The binder covered a patch of strands and loops on a WapI family immunity protein from Angelakisella massiliensis, a surface that mixed hydrophobic and aromatic side chains with several acidic ones and a lysine. Every structure and outcome here came from computation, and none was confirmed by experiment.

Target sequence: MARVHELTADAFELKLECKTFEEDLEYPVNTILTVSVCSDGFSAVTTMDIGIKALARFSKELWQLYETLSGKARLEEPYGMGDFIEFQAVKWGYIEAAGVLHHKCSQQQLSFKNEFDQTCLRHFAKELFHQYRDYLDR

Starting minibinder, 69 residues: MSKEVKEFLEEVVEGIKDDEPKAEARELLNEAGDSPMRQRVLYRFLLAHYPKDDKEKIKAIEELLEEVS

The predicted pose of the binder on its target:
Amino acid sequence: MARVHELTADAFELKLECKTFEEDLEYPVNTILTVSVCSDGFSAVTTMDIGIKALARFSKELWQLYETLSGKARLEEPYGMGDFIEFQAVKWGYIEAAGVLHHKCSQQQLSFKNEFDQTCLRHFAKELFHQYRDYLDR
Amino acid sequence: MSKEVKEFLEEVVEGIKDDEPKAEARELLNEAGDSPMRQRVLYRFLLAHYPKDDKEKIKAIEELLEEVS
Repeated sequence: MARVHELTADAFELKLECKTFEEDLEYPVNTILTVSVCSDGFSAVTTMDIGIKALARFSKELWQLYETLSGKARLEEPYGMGDFIEFQAVKWGYIEAAGVLHHKCSQQQLSFKNEFDQTCLRHFAKELFHQYRDYLDR
Repeated sequence: MSKEVKEFLEEVVEGIKDDEPKAEARELLNEAGDSPMRQRVLYRFLLAHYPKDDKEKIKAIEELLEEVS
């Protein structure tokens, strides 16, 4: 079942659409994550092929980041060109989102880095954690 | 996966120049079976490691990837 999660902040938008192949849960890669980013007017749509447990761990780390205003959460594609999305707490209650995303059929890539108030993260982080937390125990 | 596709993929795997990626590609091919997700992992790995100057094989792998995407 595909799930859609959206983050909207000033000059930064991130959308994740998750499709997990339940028959492959024992494999390290079992999920196609479609990633849409808009950062300061530059945009990309691509995929990250990941494990659902990695998404679940990322979701837990992201919620903890929101709750404590400390630490970081990183999601990285294990096969390919090292595509990643990372959030980390920075000064004064701000969150930094950064990443590198490659187009899968060309040479194009998008590197992004944006800062925003932690309040922008609450719904996105909470939704991700609640949606995927049960995969941590499987 | 059809016999013809499997034979093509075996040829692609053996055409990888570096030994370590070639060995990994053999394992991925053996594990793929009829699983669309495992096939997708294999095809993307092949596109990352197969010589880019063989345009016909690259295009054929891209077409396989499209079918399971």

At the start, the binder made contact mainly through helix 3, using Met37, Arg38, Arg40, Val41 and Arg44. Each round changed the incumbent, meaning the best design so far, and was judged against it. All changes were to the binder.

## Round 1: arginine 44 to glutamine

Arginine 44 was changed to glutamine. The arginine had formed salt bridges with target Asp49 and Glu77, while lying against the like-charged target Lys104. Predicted affinity was about the same, and the starting design stayed.

Gln44 hydrogen-bonded to target Asp49 and Lys104. Relief from charge repulsion may have roughly offset the lost salt bridges.

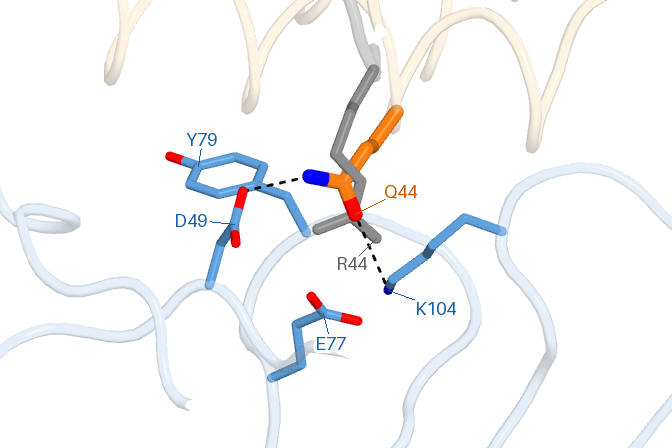
Arginine 44 (gray) to glutamine (orange), with target Asp49, Glu77, Tyr79 and Lys104 in blue. These views use one predicted model apiece and draw its polar contacts as dashes; some don't hold up in repeat predictions, and the text doesn't count them.

## Round 2: arginine 38 to lysine

Early in helix 3, arginine 38 became lysine. It had paired with target Asp24, and had both hydrogen-bonded to and rested on target Tyr27. The variant was predicted to bind worse and was dropped.

No reliable binding pose emerged. Since lysine kept the charge, arginine's flat guanidinium group, with its several hydrogen-bond donors, probably mattered too.

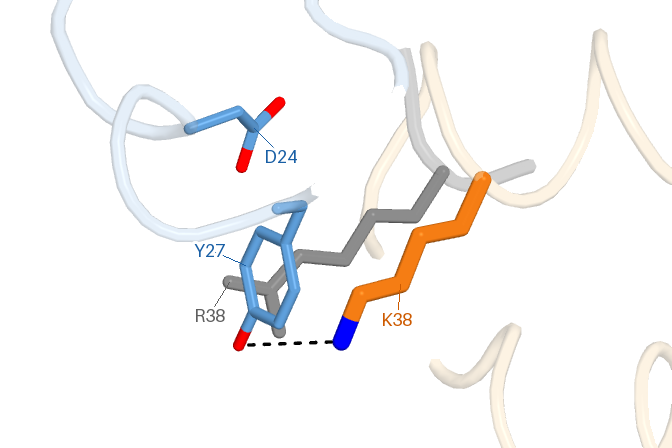
Arginine 38 to lysine, with target Asp24 and Tyr27.

## Round 3: phenylalanine 45 to lysine

Phenylalanine 45, a helix 3 residue without consistent target contact, was changed to lysine. The change was computed to be roughly neutral and was not kept.

The variant could not be placed on the target with confidence, so this was weak evidence that the position tolerated a charge.

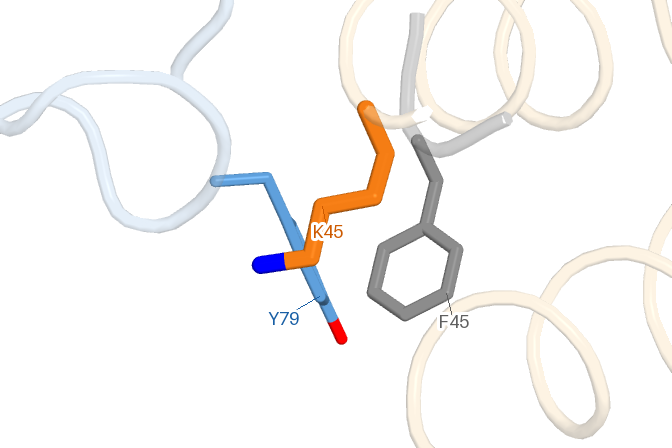
Phenylalanine 45 to lysine, with target Tyr79.

## Round 4: arginine 38 to isoleucine

Arginine 38, the partner of target Asp24 and Tyr27, was next changed to isoleucine. Predicted affinity was lower, leaving the incumbent in place.

The pose was uncertain. Isoleucine's side chain could supply neither a salt bridge nor a hydrogen bond, and together with the lysine result this suggested a need for arginine's combination of shape and charge.

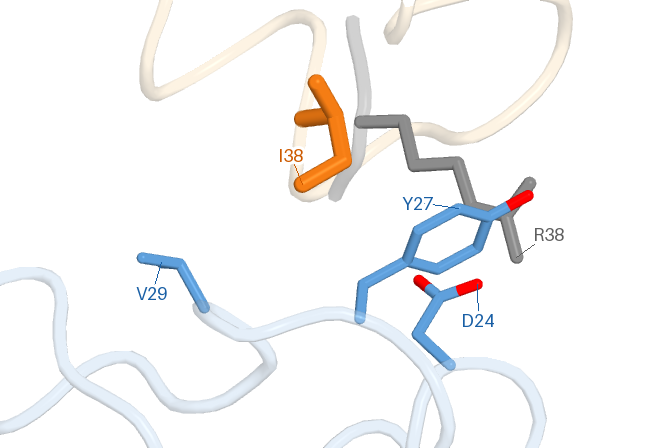
Arginine 38 to isoleucine, with target Asp24, Tyr27 and Val29.

## Round 5: methionine 37 to phenylalanine

Methionine 37 became phenylalanine. From helix 3, the methionine had nestled among target Phe21, Val29, Asn30, Thr31, Ile32 and Asp49. This change was expected to hurt and was discarded.

There was no dependable pose to inspect. A flexible, unbranched methionine plausibly followed the contours of this site in a way that a rigid ring could not.

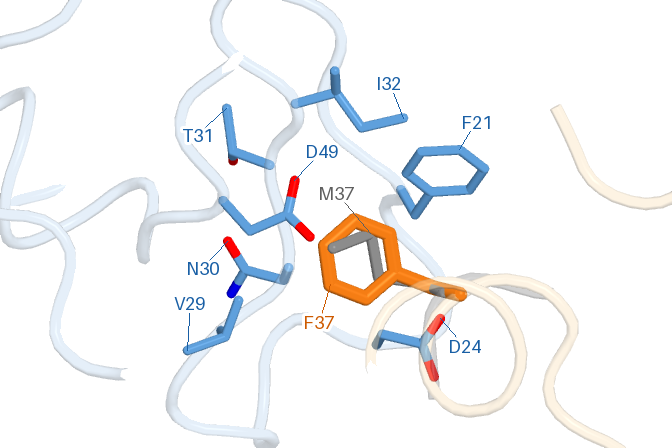
Methionine 37 to phenylalanine, with target residues including Phe21, Val29 and Ile32.

## Round 6: arginine 44 to lysine

Arginine 44, still bridging target Asp49 and Glu77 close to target Lys104, was changed to lysine. The design was predicted to bind far better and became the incumbent.

Lys44 kept both salt bridges, hydrogen-bonded to target Thr47, including its backbone, and touched target Cys105. Elsewhere, binder Leu47 met target Cys105, binder Ala48 met target Gly80, and binder Glu66 formed a salt bridge with target Lys104. The compact amine apparently satisfied the acids without crowding the target's lysine, whereas arginine and glutamine had each met only one of those needs.

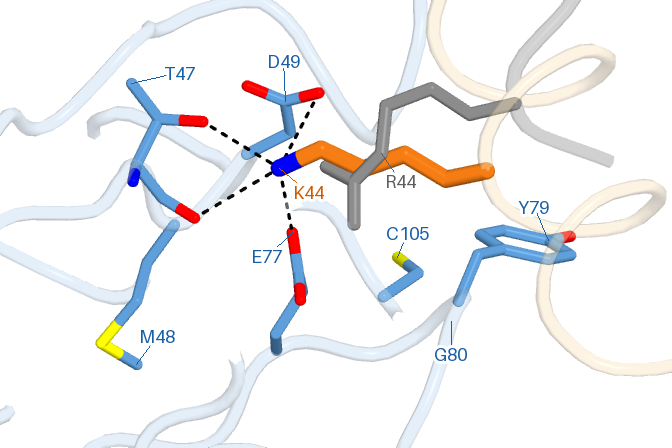
Arginine 44 to lysine, with target residues including Thr47, Asp49, Glu77 and Cys105.

## Round 7: positions 37 and 66

Methionine 37 to phenylalanine was combined with glutamate 66 to lysine. The methionine had occupied the site around target Phe21 and Ile32, and the glutamate, on helix 4, had paired with target Lys104. The combination was computed to be strongly unfavorable and was rejected.

The binder's placement was unresolved. A poorly fitting ring and repulsion from target Lys104 may both have contributed, but their shares could not be separated.

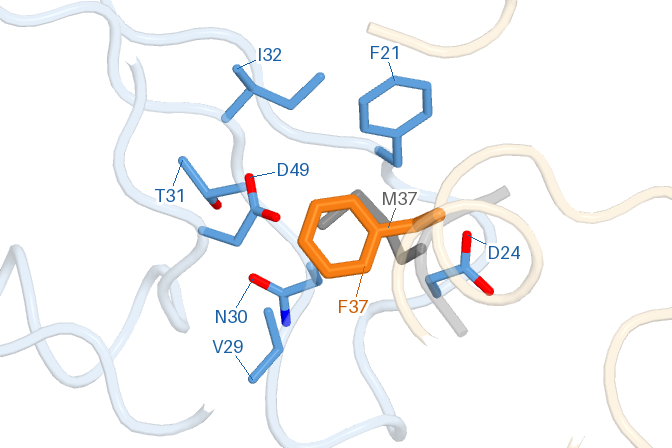
Methionine 37 to phenylalanine, with target residues including Phe21, Asn30, Thr31 and Ile32.

## Round 8: leucine 47 to isoleucine

Leucine 47, which leaned on target Cys105 from helix 3, became isoleucine. Predicted affinity was lower, so leucine stayed.

Ile47 still touched target Cys105, and the contacts did not explain the loss. One possibility was that branching next to the backbone suited the helix less well.

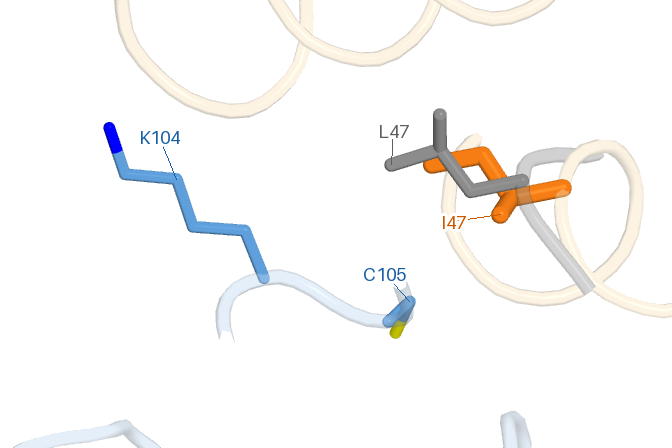
Leucine 47 to isoleucine, with target Lys104 and Cys105.

## Round 9: positions 44 and 66

This round changed lysine 44 to arginine and glutamate 66 to leucine. The lysine had engaged target Thr47, Asp49, Glu77 and Cys105, and the glutamate target Lys104. The variant, predicted to bind far worse, was set aside.

Arg44 kept the salt bridges but lost the bonds to target Thr47 and again crowded target Lys104. Leu66 only grazed target Cys105, and binder Leu47 and Ala48 lost their contacts, although binder Arg38 regained its bridge to target Asp24. Together the changes seemed to undo the network from round 6.

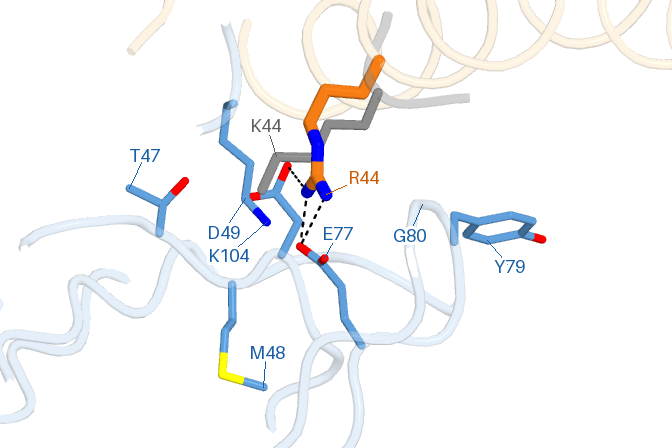
Lysine 44 to arginine, with target residues including Thr47, Asp49, Glu77 and Lys104.

## Round 10: positions 36 and 48

At opposite ends of helix 3, proline 36 to lysine came with alanine 48 to lysine. The old residues had touched target Phe21 and Gly80, respectively. Predicted affinity hardly moved, and neither change was kept.

Lys36 still lay against target Phe21, while Lys48 hydrogen-bonded to the backbone of target Gly80 and reached target Met81. The added contacts may only have repaid the cost of ordering flexible side chains.

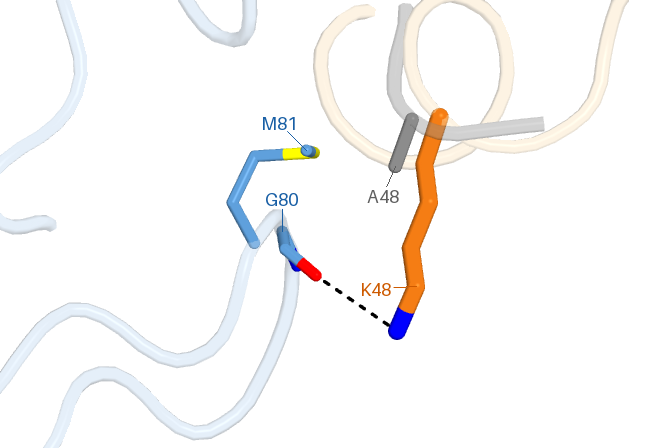
Alanine 48 to lysine, with target Gly80 and Met81.

## Round 11: valine 41 to tyrosine

In the middle of helix 3, valine 41 was changed to tyrosine. The valine had sat among target Tyr27, Val29 and Tyr79. The change was expected to hurt badly, and the incumbent stood.

Of those partners, Tyr41 retained only Tyr79. The binder shifted, gaining contacts with target Glu23, Asp24 and Tyr27 while its Lys44 lost the hydrogen bonds to target Thr47. The ring was probably too large for the space under the helix.

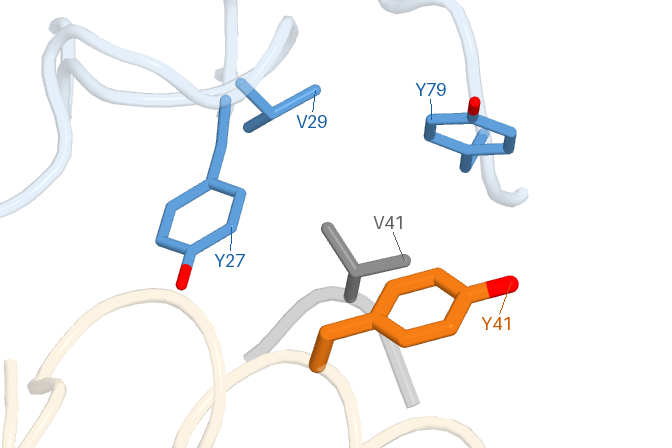
Valine 41 to tyrosine, with target Tyr27, Val29 and Tyr79.

## Round 12: positions 40 and 66

Arginine 40 to methionine was paired with glutamate 66 to leucine. The arginine had lain on target Ile32, hydrogen-bonded to target Thr47 and bridged to target Asp49, while the glutamate had paired with target Lys104. Predicted affinity was much lower, and both changes were dropped.

No trustworthy pose resulted. Removing charged partners from both helices was a likely cause, though neither change was tested alone.

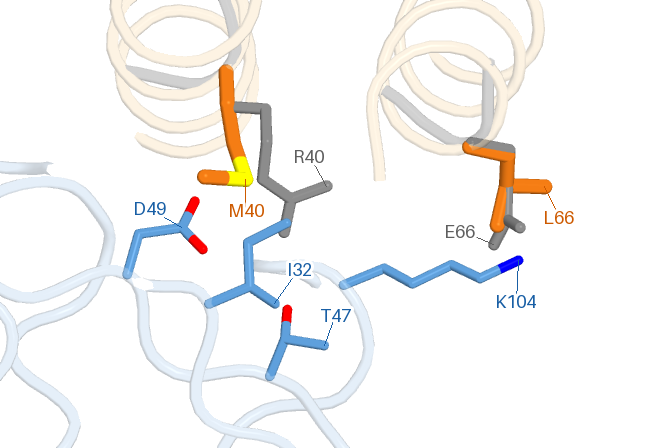
Arginine 40 to methionine and glutamate 66 to leucine, laid onto the incumbent's pose, with target Ile32, Thr47, Asp49 and Lys104.

## Round 13: glutamate 66 to isoleucine

Glutamate 66, the partner of target Lys104, was changed to isoleucine on its own. This was computed to be highly unfavorable, so glutamate remained.

Ile66 and binder Glu62 now touched target Cys105, while binder Lys44 and Leu47 lost contact with it. The single change suggested that hydrophobic contact could not replace the salt bridge, which may also have contributed to the losses in rounds 7, 9 and 12.

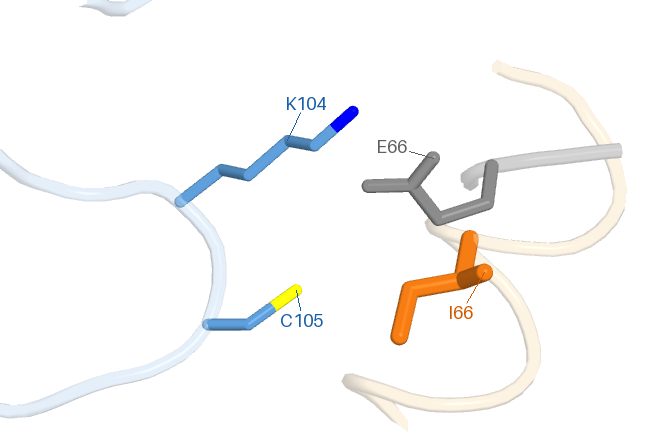
Glutamate 66 to isoleucine, with target Lys104 and Cys105.

## Round 14: alanine 25 to glycine

Alanine 25, in helix 2 and without persistent target contact, became glycine. The variant was predicted to bind better and took over as incumbent.

Gly25 made no lasting contact either, but binder Leu28 and Phe45 settled against target Tyr79, and binder Lys44 against target Glu77. Glycine usually destabilizes helices, so the gain was presumably indirect, perhaps through a small adjustment in helix packing.

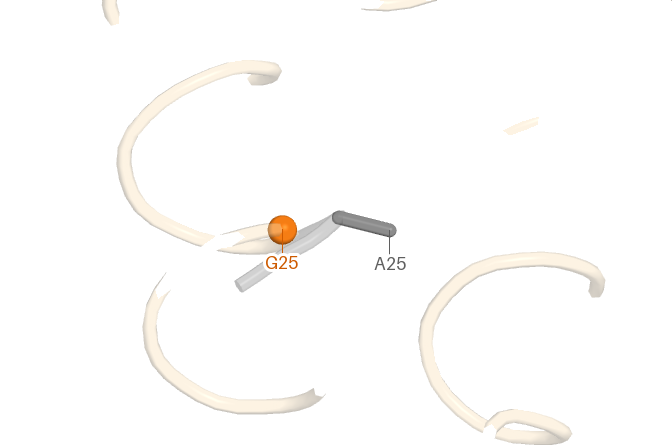
Alanine 25 to glycine, with no target residue near enough to be drawn.

## Round 15: valine 41 to isoleucine

Valine 41, now touching target Val29 and Tyr79, was changed to isoleucine. Predicted affinity was far lower, and valine was retained.

Ile41 kept target Val29 but traded target Tyr79 for Asp49. Binder Leu28 also lost target Tyr79, and binder Lys44 lost a hydrogen bond to target Thr47. Read alongside the tyrosine result, this implied that even one extra carbon was too much.

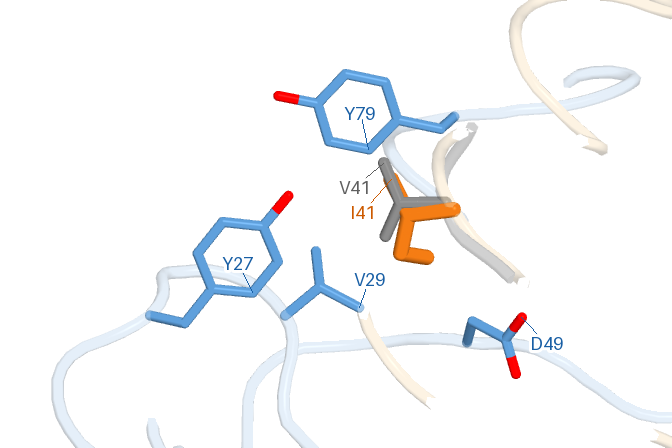
Valine 41 to isoleucine, with target Tyr27, Val29, Asp49 and Tyr79.

## Round 16: positions 35 and 36

Serine 35 to lysine came with proline 36 to methionine. The serine, in the loop before helix 3, had just brushed target Asp24, and the proline had no stable contact in this incumbent. The pair was expected to help and was carried forward.

Met36 rested on target Phe21, and Lys35 skimmed target Glu23 and Asp24, while binder Arg40 and Lys44 lost some packing. Hydrophobic contact, attraction to the acidic loop, or both may have supplied the gain.

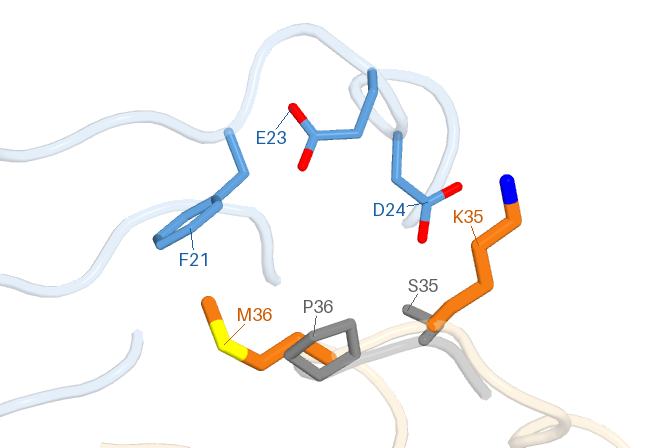
Serine 35 to lysine and proline 36 to methionine, with target Phe21, Glu23 and Asp24.

## What the predictions favored

The best design came from round 16 and was predicted to bind far better than the start, with a confidently modelled interface. It carried alanine 25 to glycine, serine 35 to lysine, proline 36 to methionine and arginine 44 to lysine.

Final sequence: MSKEVKEFLEEVVEGIKDDEPKAEGRELLNEAGDKMMRQRVLYKFLLAHYPKDDKEKIKAIEELLEEVS

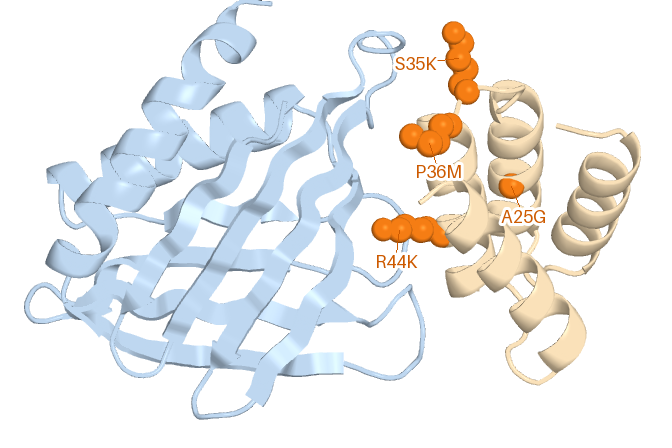
The final complex, with the target pale blue, the binder pale orange and side chains that differ from the start as orange spheres.

The predictions favored a closely fitted hydrophobic center on binder helix 3: flexible methionine at 37, small valine at 41, and leucine at 47 against target Cys105. Around it they favored matched charges, with binder Arg38 facing target Asp24 and Glu26, binder Arg40 facing target Asp49, binder Lys44 joining target Thr47, Asp49 and Glu77, and binder Glu66 meeting target Lys104. The binder's Gly25 and its Lys35 and Met36 pair brought further computed gains.

They disfavored extra bulk at binder position 41, phenylalanine at 37, isoleucine at 47, arginine at 44, and loss of Arg38 or Glu66. Shape appeared to count alongside charge, since lysine was preferred at 44 and arginine at 38.